The target is AmpD, a 1,6-anhydro-N-acetylmuramyl-L-alanine amidase from Pseudomonadota.

Target sequence: MPIDQGWLEGARRLVSPNQDVRPEGEISLLVLHSISLPPGQFSGDAIERLFTNRLDAEAHPYFAAISGLRVSAHLLIRRDGGCVQFVPFTARAWHAGRSWWRDGQRWRRALNDFSVGIELEGMR

Starting nanobody, numbered sequentially along the chain: QVQLQESGGGSVQPGGSLTLSCAASGYTESIYAMGWFRQAPGKENEGVAAINLRTGKTTYADSVKGRFTISRDNAKDTVYLRMNSLKPEDTAIYYCASLSVDDATNSIDPYWGQGTQVTVSS

Structure prediction before any mutation:
Amino acid sequence: MPIDQGWLEGARRLVSPNQDVRPEGEISLLVLHSISLPPGQFSGDAIERLFTNRLDAEAHPYFAAISGLRVSAHLLIRRDGGCVQFVPFTARAWHAGRSWWRDGQRWRRALNDFSVGIELEGMR
Amino acid sequence: QVQLQESGGGSVQPGGSLTLSCAASGYTESIYAMGWFRQAPGKENEGVAAINLRTGKTTYADSVKGRFTISRDNAKDTVYLRMNSLKPEDTAIYYCASLSVDDATNSIDPYWGQGTQVTVSS
């Protein structure tokens, strides 16, 4: 699928405020995550609500516990194959926190700075 | 990266009490929140209680408010669910779940324990 200015054509765009500038502009790592929200459920729009700071804290005890998180990914791929893009690939999404990764001979932290985060709807 | 072990399940009569424990091990410094879910035969998984480990805030399903209390041992990576005034409707397998942040491989999908059976019957 073609990419236009960091946006995947064919994906539904739902812009997340949980993004910022990549400090070096590097994109050299792809990170795949699993996701379900509420945990173990695969329908509804809770993931989209979380990534856009609209999670309903009253709808589920787990939502109340995590409603303070400010997180996102570039893409969500739903179980039916539907694709939602929250962050252009050229921008930094907030999907890996303060994580560390070894790039050959050296450790790199802050994976968000140089990676694309893709959430695959499903259990771990 | 995180393993969870529940304990404390068992059989009690209506009106009785039980306390469940969930001990976390592994990369526990990544844990942001922990909670309890339950599944009765033929029913969907239901969120019961949760605690945000960063703020201490607790939340409960309406069906258990006033009867159940979630708490943590700050010196240990252990959370508890104190269940009072138990009803037959509380019969289920209870699962501990933990949400980690700062984990490159597990964004917001929780880790699960194996479950512990709670049975409330006359």

Every structure here, and every verdict on whether a change helps, hurts or preserves binding, comes from computation rather than measurement.

Round 1 changes the nanobody from T to Y at position 59, A to D at 104, T to R at 105 and N to G at 106. Does predicted binding get better or worse?

Prediction: Better, most likely. In CDR2, Y59 gives up threonine's hydrogen bond to the backbone of target P61, but its ring lies across P61, A64 and A65. In CDR3, position 105 goes from grazing target H33 to resting against W94 and sharing a backbone hydrogen bond with G97. D104 and G106 make only light contact, and binder D109 loses a hydrogen bond to target S34. The broader packing may explain the gain, and all four changes enter the parent sequence.

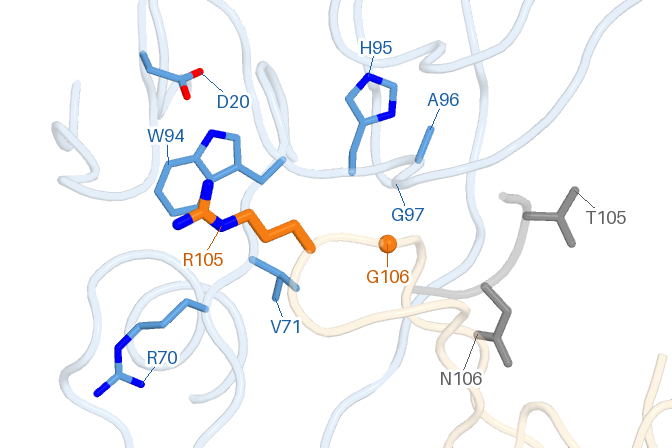
T to R at 105 and N to G at 106 near target W94 and G97, with the old binder overlaid on the new pose, old side chains gray, new ones orange and target residues blue. Only one of the repeated predictions is pictured each time, with dashes for its possible hydrogen bonds; the text goes by what most predictions agree on, which may be fewer bonds.

Round 2 tries A to G at position 33, N to Q at 52, Y to A at 59 and I to L at 108. Is the set beneficial, detrimental or neutral?

Prediction: Detrimental. Alanine at 59 reaches only target P61, leaving A64 and A65, which may be the main cost. Q52 moves its hydrogen bond from the backbone of target A65 to that of S67, L108 trades V71 for I35, L50 and F51, and G33 hardly engages. The parent stays.

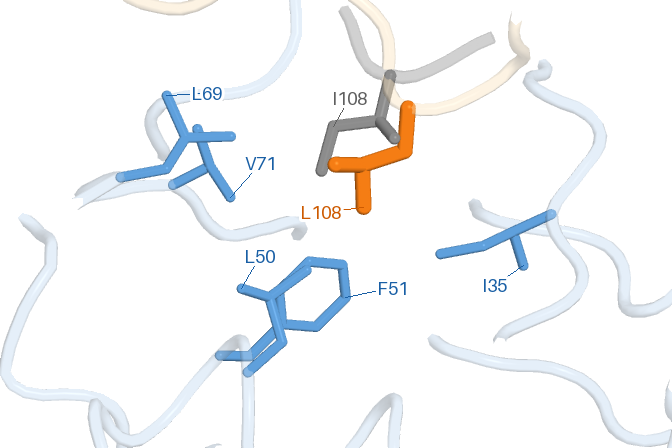
I to L at 108, with target I35, L50, F51 and V71.

Round 3 brings A to G at position 50, R to H at 105 and I to D at 108. Better, worse or a tie?

Prediction: Far worse. No reliable complex emerges, so only the old contacts offer clues. Binder A50 sits against target P61, R105 against W94 and I108 against V71. Putting a charged aspartate on that greasy surface is a plausible liability.

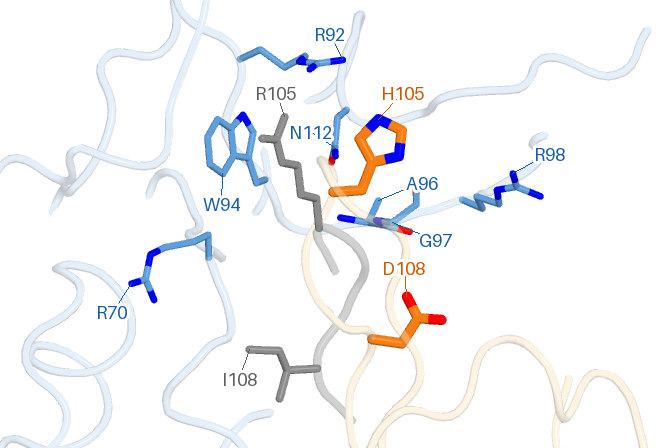
R to H at 105 and I to D at 108, with target R70, W94 and G97.

Round 4 makes Y to T at position 32, V to T at 101 and I to T at 108. How does this stack up against the parent sequence?

Prediction: Far behind it, with no dependable placement on the target. In the parent, Y32 of CDR1 covers target I66 and L69, V101 meets L69, and I108 meets V71. Three polar threonines probably offer these hydrophobic partners too little.

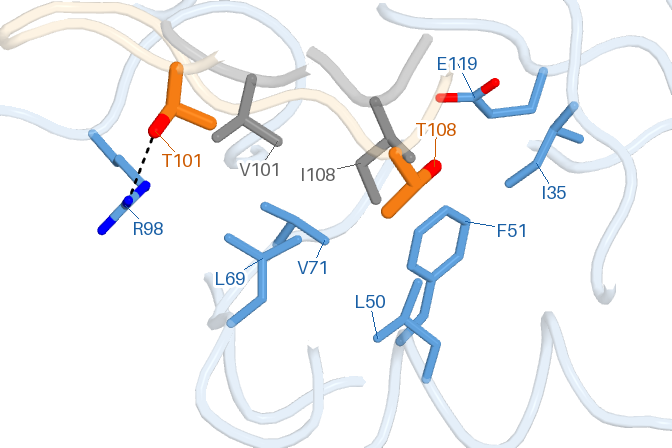
I to T at 108 and V to T at 101, with target I35, L69 and V71.

Round 5 pairs M to V at position 34 with S to P at 107. Is binding expected to improve or decline?

Prediction: Improve, most likely. Position 34 in CDR1 has no lasting target contact either way. Position 107 loses a backbone hydrogen bond to target H95, but the proline ring nestles against F51, V71 and H95. That packing, perhaps with a stiffer CDR3, could explain the gain, though valine may help indirectly. Both changes are kept.

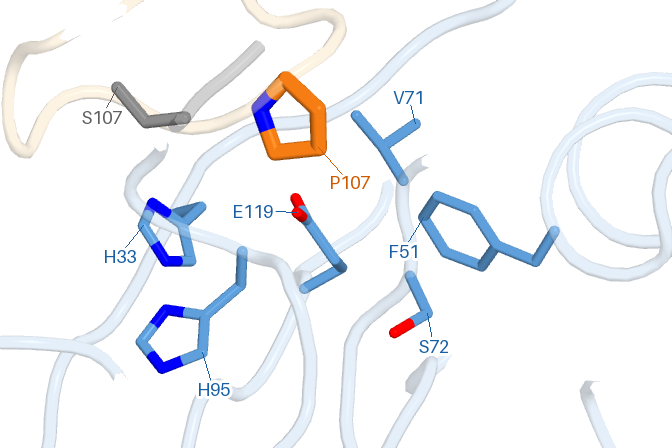
S to P at 107, with target F51, V71 and H95.

Round 6 introduces Y to L at position 32, G to D at 35, N to D at 52 and D to E at 103. Which label fits: beneficial, detrimental or neutral?

Prediction: Strongly detrimental, and the bound arrangement is uncertain. The parent's Y32 touches target L69, its N52 hydrogen-bonds to the backbone of A65, and its D103 only skims the loop around G97. Aspartate lacks asparagine's side-chain donor, and at 35 it may crowd a charge toward target Y62.

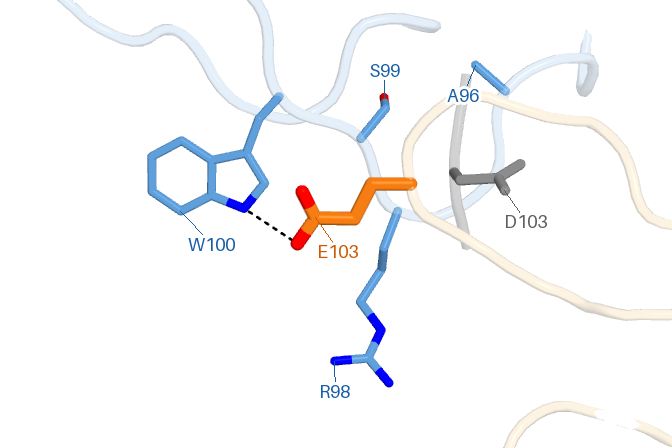
D to E at 103, with target A96, R98 and S99.

Round 7 combines A to I at position 50, Y to W at 59, G to E at 106 and D to Y at 109. Would you tag it better, worse or tied?

Prediction: Much worse, without a trustworthy model of the complex. All four residues grow at existing contacts: 50 and 59 by target P61, 106 where its backbone bonds to H33, and 109 by S34 and R124. Crowding is a reasonable guess.

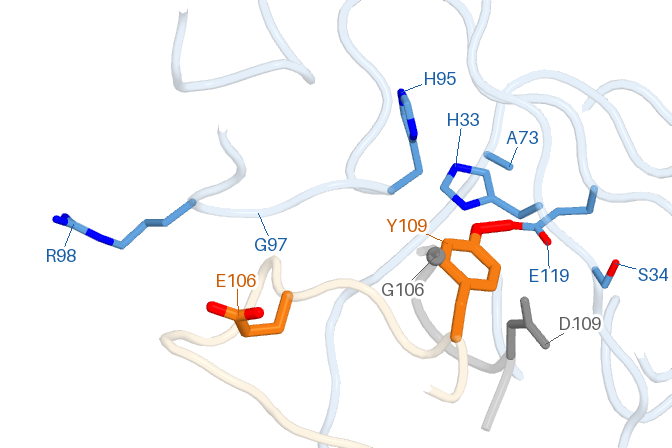
D to Y at 109 and G to E at 106, with target H33, S34 and H95.

Round 8 uses Y to V at position 32, D to T at 102, I to H at 108 and D to E at 109. Where does it stand against the parent?

Prediction: Behind it. V32 lets go of target L69, and T102 loses the hydrogen bond to the backbone of R98. Position 108, which in this parent lies against target I35, L37 and L50, now hydrogen-bonds to H33 and H95, while E109 bonds to S36. The new polar contacts apparently fail to repay what is lost.

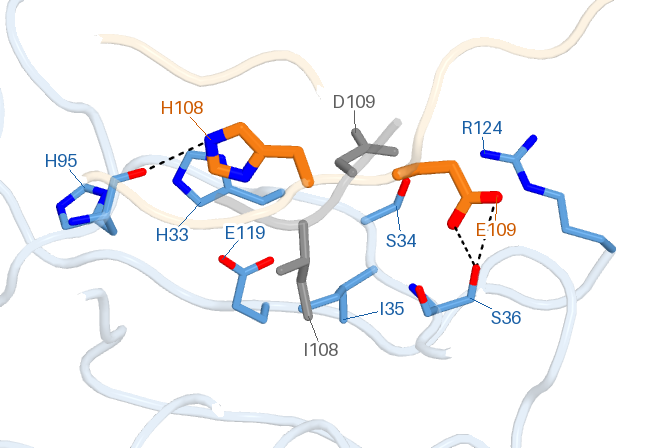
I to H at 108 and D to E at 109, with target H33, S36 and H95.

Round 9 tests Y to R at position 59 and P to E at 110. Does modelled binding rise or fall?

Prediction: It most likely falls. R59 keeps target P61 and A64 but misses A65. E110, in CDR3, retains proline's contact with target P39 and adds hydrogen bonds to S36. The contacts leave the loss largely unexplained, though both changes put charges beside nonpolar surface.

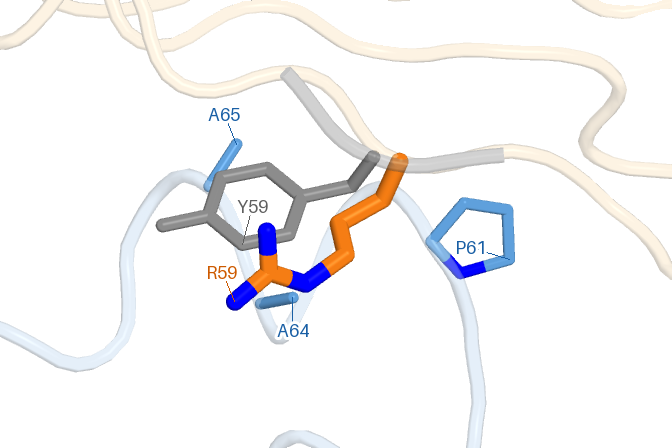
Y to R at 59, with target P61, A64 and A65.

Round 10 has Y to S at position 32 and D to W at 109. Beneficial, detrimental or neutral?

Prediction: Severely detrimental, with no convincing docked structure. Serine is probably too short to cover target L69, and tryptophan puts a bulky, uncharged ring where aspartate sits beside target S34 and the positive R124. Either could be responsible.

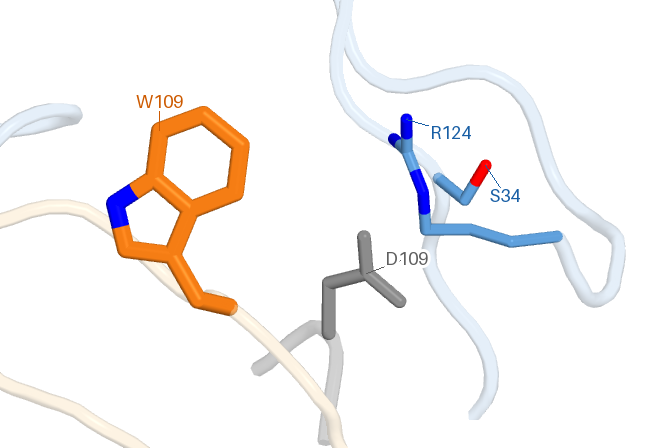
D to W at 109, overlaid on the earlier design's pose, with target S34 and R124.

Round 11 swaps N to L at position 52, R to Q at 105, P to S at 107 and I to M at 108. Is that better, worse or even?

Prediction: Far worse, and the binder's position is unresolved. In this parent, R105 bonds through its backbone to target H33 and sits near the like-charged R124, so glutamine might relieve some repulsion. But leucine cannot make the side-chain hydrogen bond to target A65, serine removes the ring against F51, V71 and H95, and methionine may fit less snugly against I35, L37 and L50.

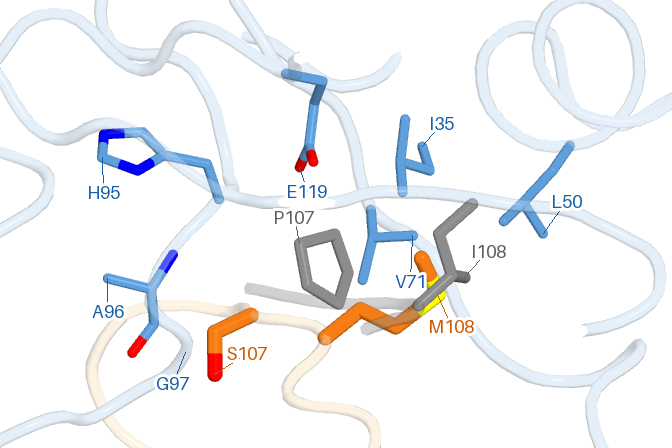
I to M at 108 and P to S at 107, overlaid on the earlier design's pose, with target I35, L50, V71 and H95.

Round 12 takes Y to T at position 59, R to S at 105, I to L at 108 and D to H at 109. How does it compare with the parent?

Prediction: It trails. T59 regains its hydrogen bond to target P61 but loses A65, and H109 drifts away from S34 and R124. S105 makes a backbone bond to target H95, while L108 exchanges L37 for V71. The reduced contact at 59 and 109 may account for the drop.

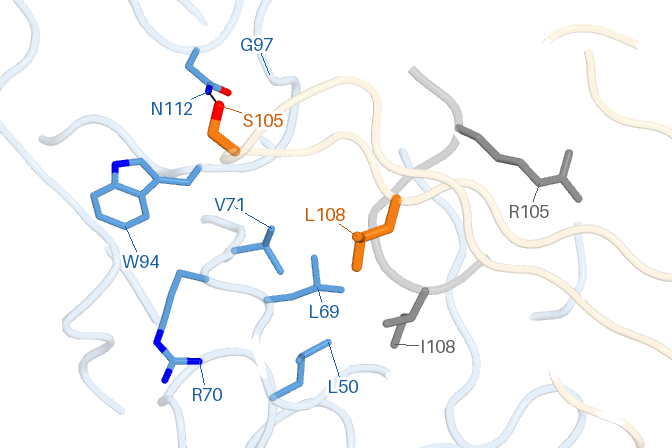
I to L at 108 and R to S at 105, with the old binder overlaid on the new pose and target L50, V71 and W94.

Round 13 couples Y to F at position 32 with D to L at 109. Does predicted binding get worse or better?

Prediction: Worse, most likely. F32 keeps target L69 and adds I66, whereas L109 no longer holds S34 or R124. That points toward the missing aspartate, although the tyrosine hydroxyl disappears too.

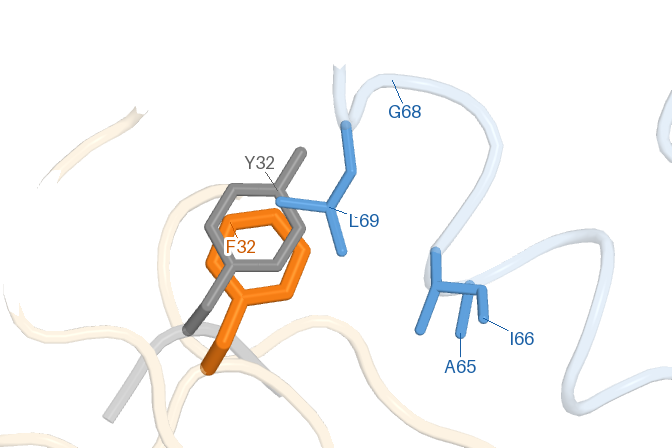
Y to F at 32, with target I66 and L69.

Round 14 applies T to S at position 55, V to I at 101 and P to Q at 110. Should we call it beneficial, detrimental or neutral?

Prediction: Beneficial. The longer I101 turns a glancing touch on target L69 into real packing, and binder L99 joins it there. Q110 trades contact with target P39 for a hydrogen bond to the backbone of S36. Position 55 in CDR2 stays clear of the target. Either CDR3 change could be helping, and all three join the parent.

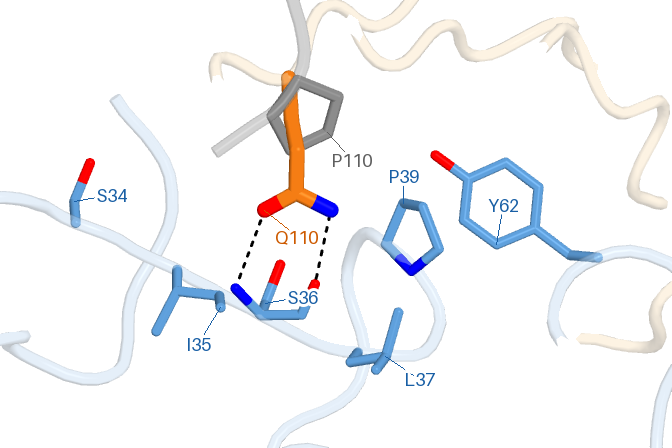
P to Q at 110, with target S36 and P39.

Round 15 makes Y to T at position 59, I to V at 101 and Q to E at 110. Better, worse or a tie?

Prediction: Far worse. T59 again trades target A65 for a bond to P61. V101 still reaches target L69, but binder L99 leaves it, and G106 loses its backbone bond to target G97. E110 adds contacts with target S36 and P39, yet as in round 9 its charge may be costly there. The contacts only partly explain so large a drop.

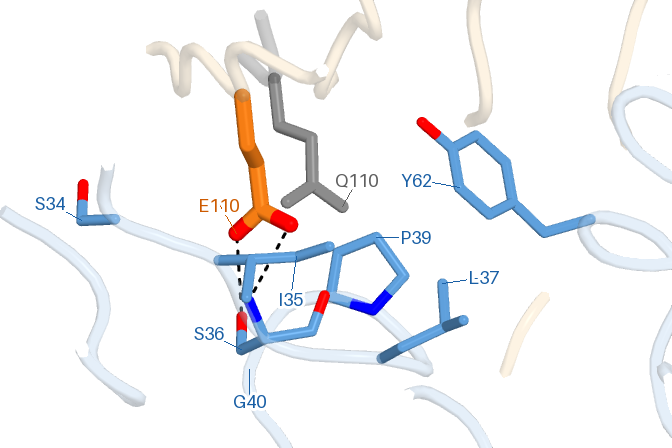
Q to E at 110, with target S36, P39 and Y62.

The best design is the one from round 14, combining the changes of rounds 1, 5 and 14. It is predicted to bind far better than the start, with moderate confidence in its interface.

Final sequence: QVQLQESGGGSVQPGGSLTLSCAASGYTESIYAVGWFRQAPGKENEGVAAINLRSGKTYYADSVKGRFTISRDNAKDTVYLRMNSLKPEDTAIYYCASLSIDDDRGPIDQYWGQGTQVTVSS

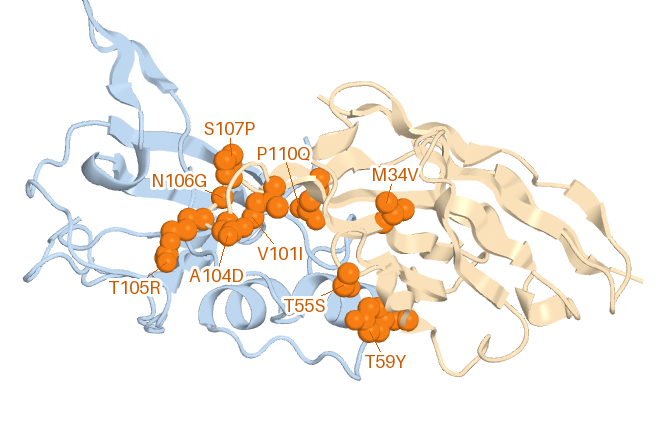
The whole final complex, with the target pale blue, the binder pale orange and side chains that differ from the start as orange spheres.

So what does AmpD want? The predictions favor hydrophobic coverage of its helical P61 to I66 stretch and nearby L69: tyrosines at binder positions 32 and 59, a small alanine at 50, and aliphatic L99 and I101, with N52 donating a hydrogen bond to the backbone of target A65. Framework residues F37 and W112 supply aromatic surface around target P39.

In CDR3, they favor R105 against target W94, backbone bonds from R105 and G106 to the target's H95 to G97 loop, proline at 107, isoleucine at 108 against target V71, and neutral glutamine at 110 bonding to target S36. Aspartate at 109 also looks worth keeping: it has no firm contact in the final model, but every variant replacing it falls behind.

The predictions disfavor small residues at 32 and 59, polar ones at 108, bulky ones at 109 and glutamate at 110, even where hydrogen bonds are gained. Since changes always come in groups, each of these preferences remains an inference.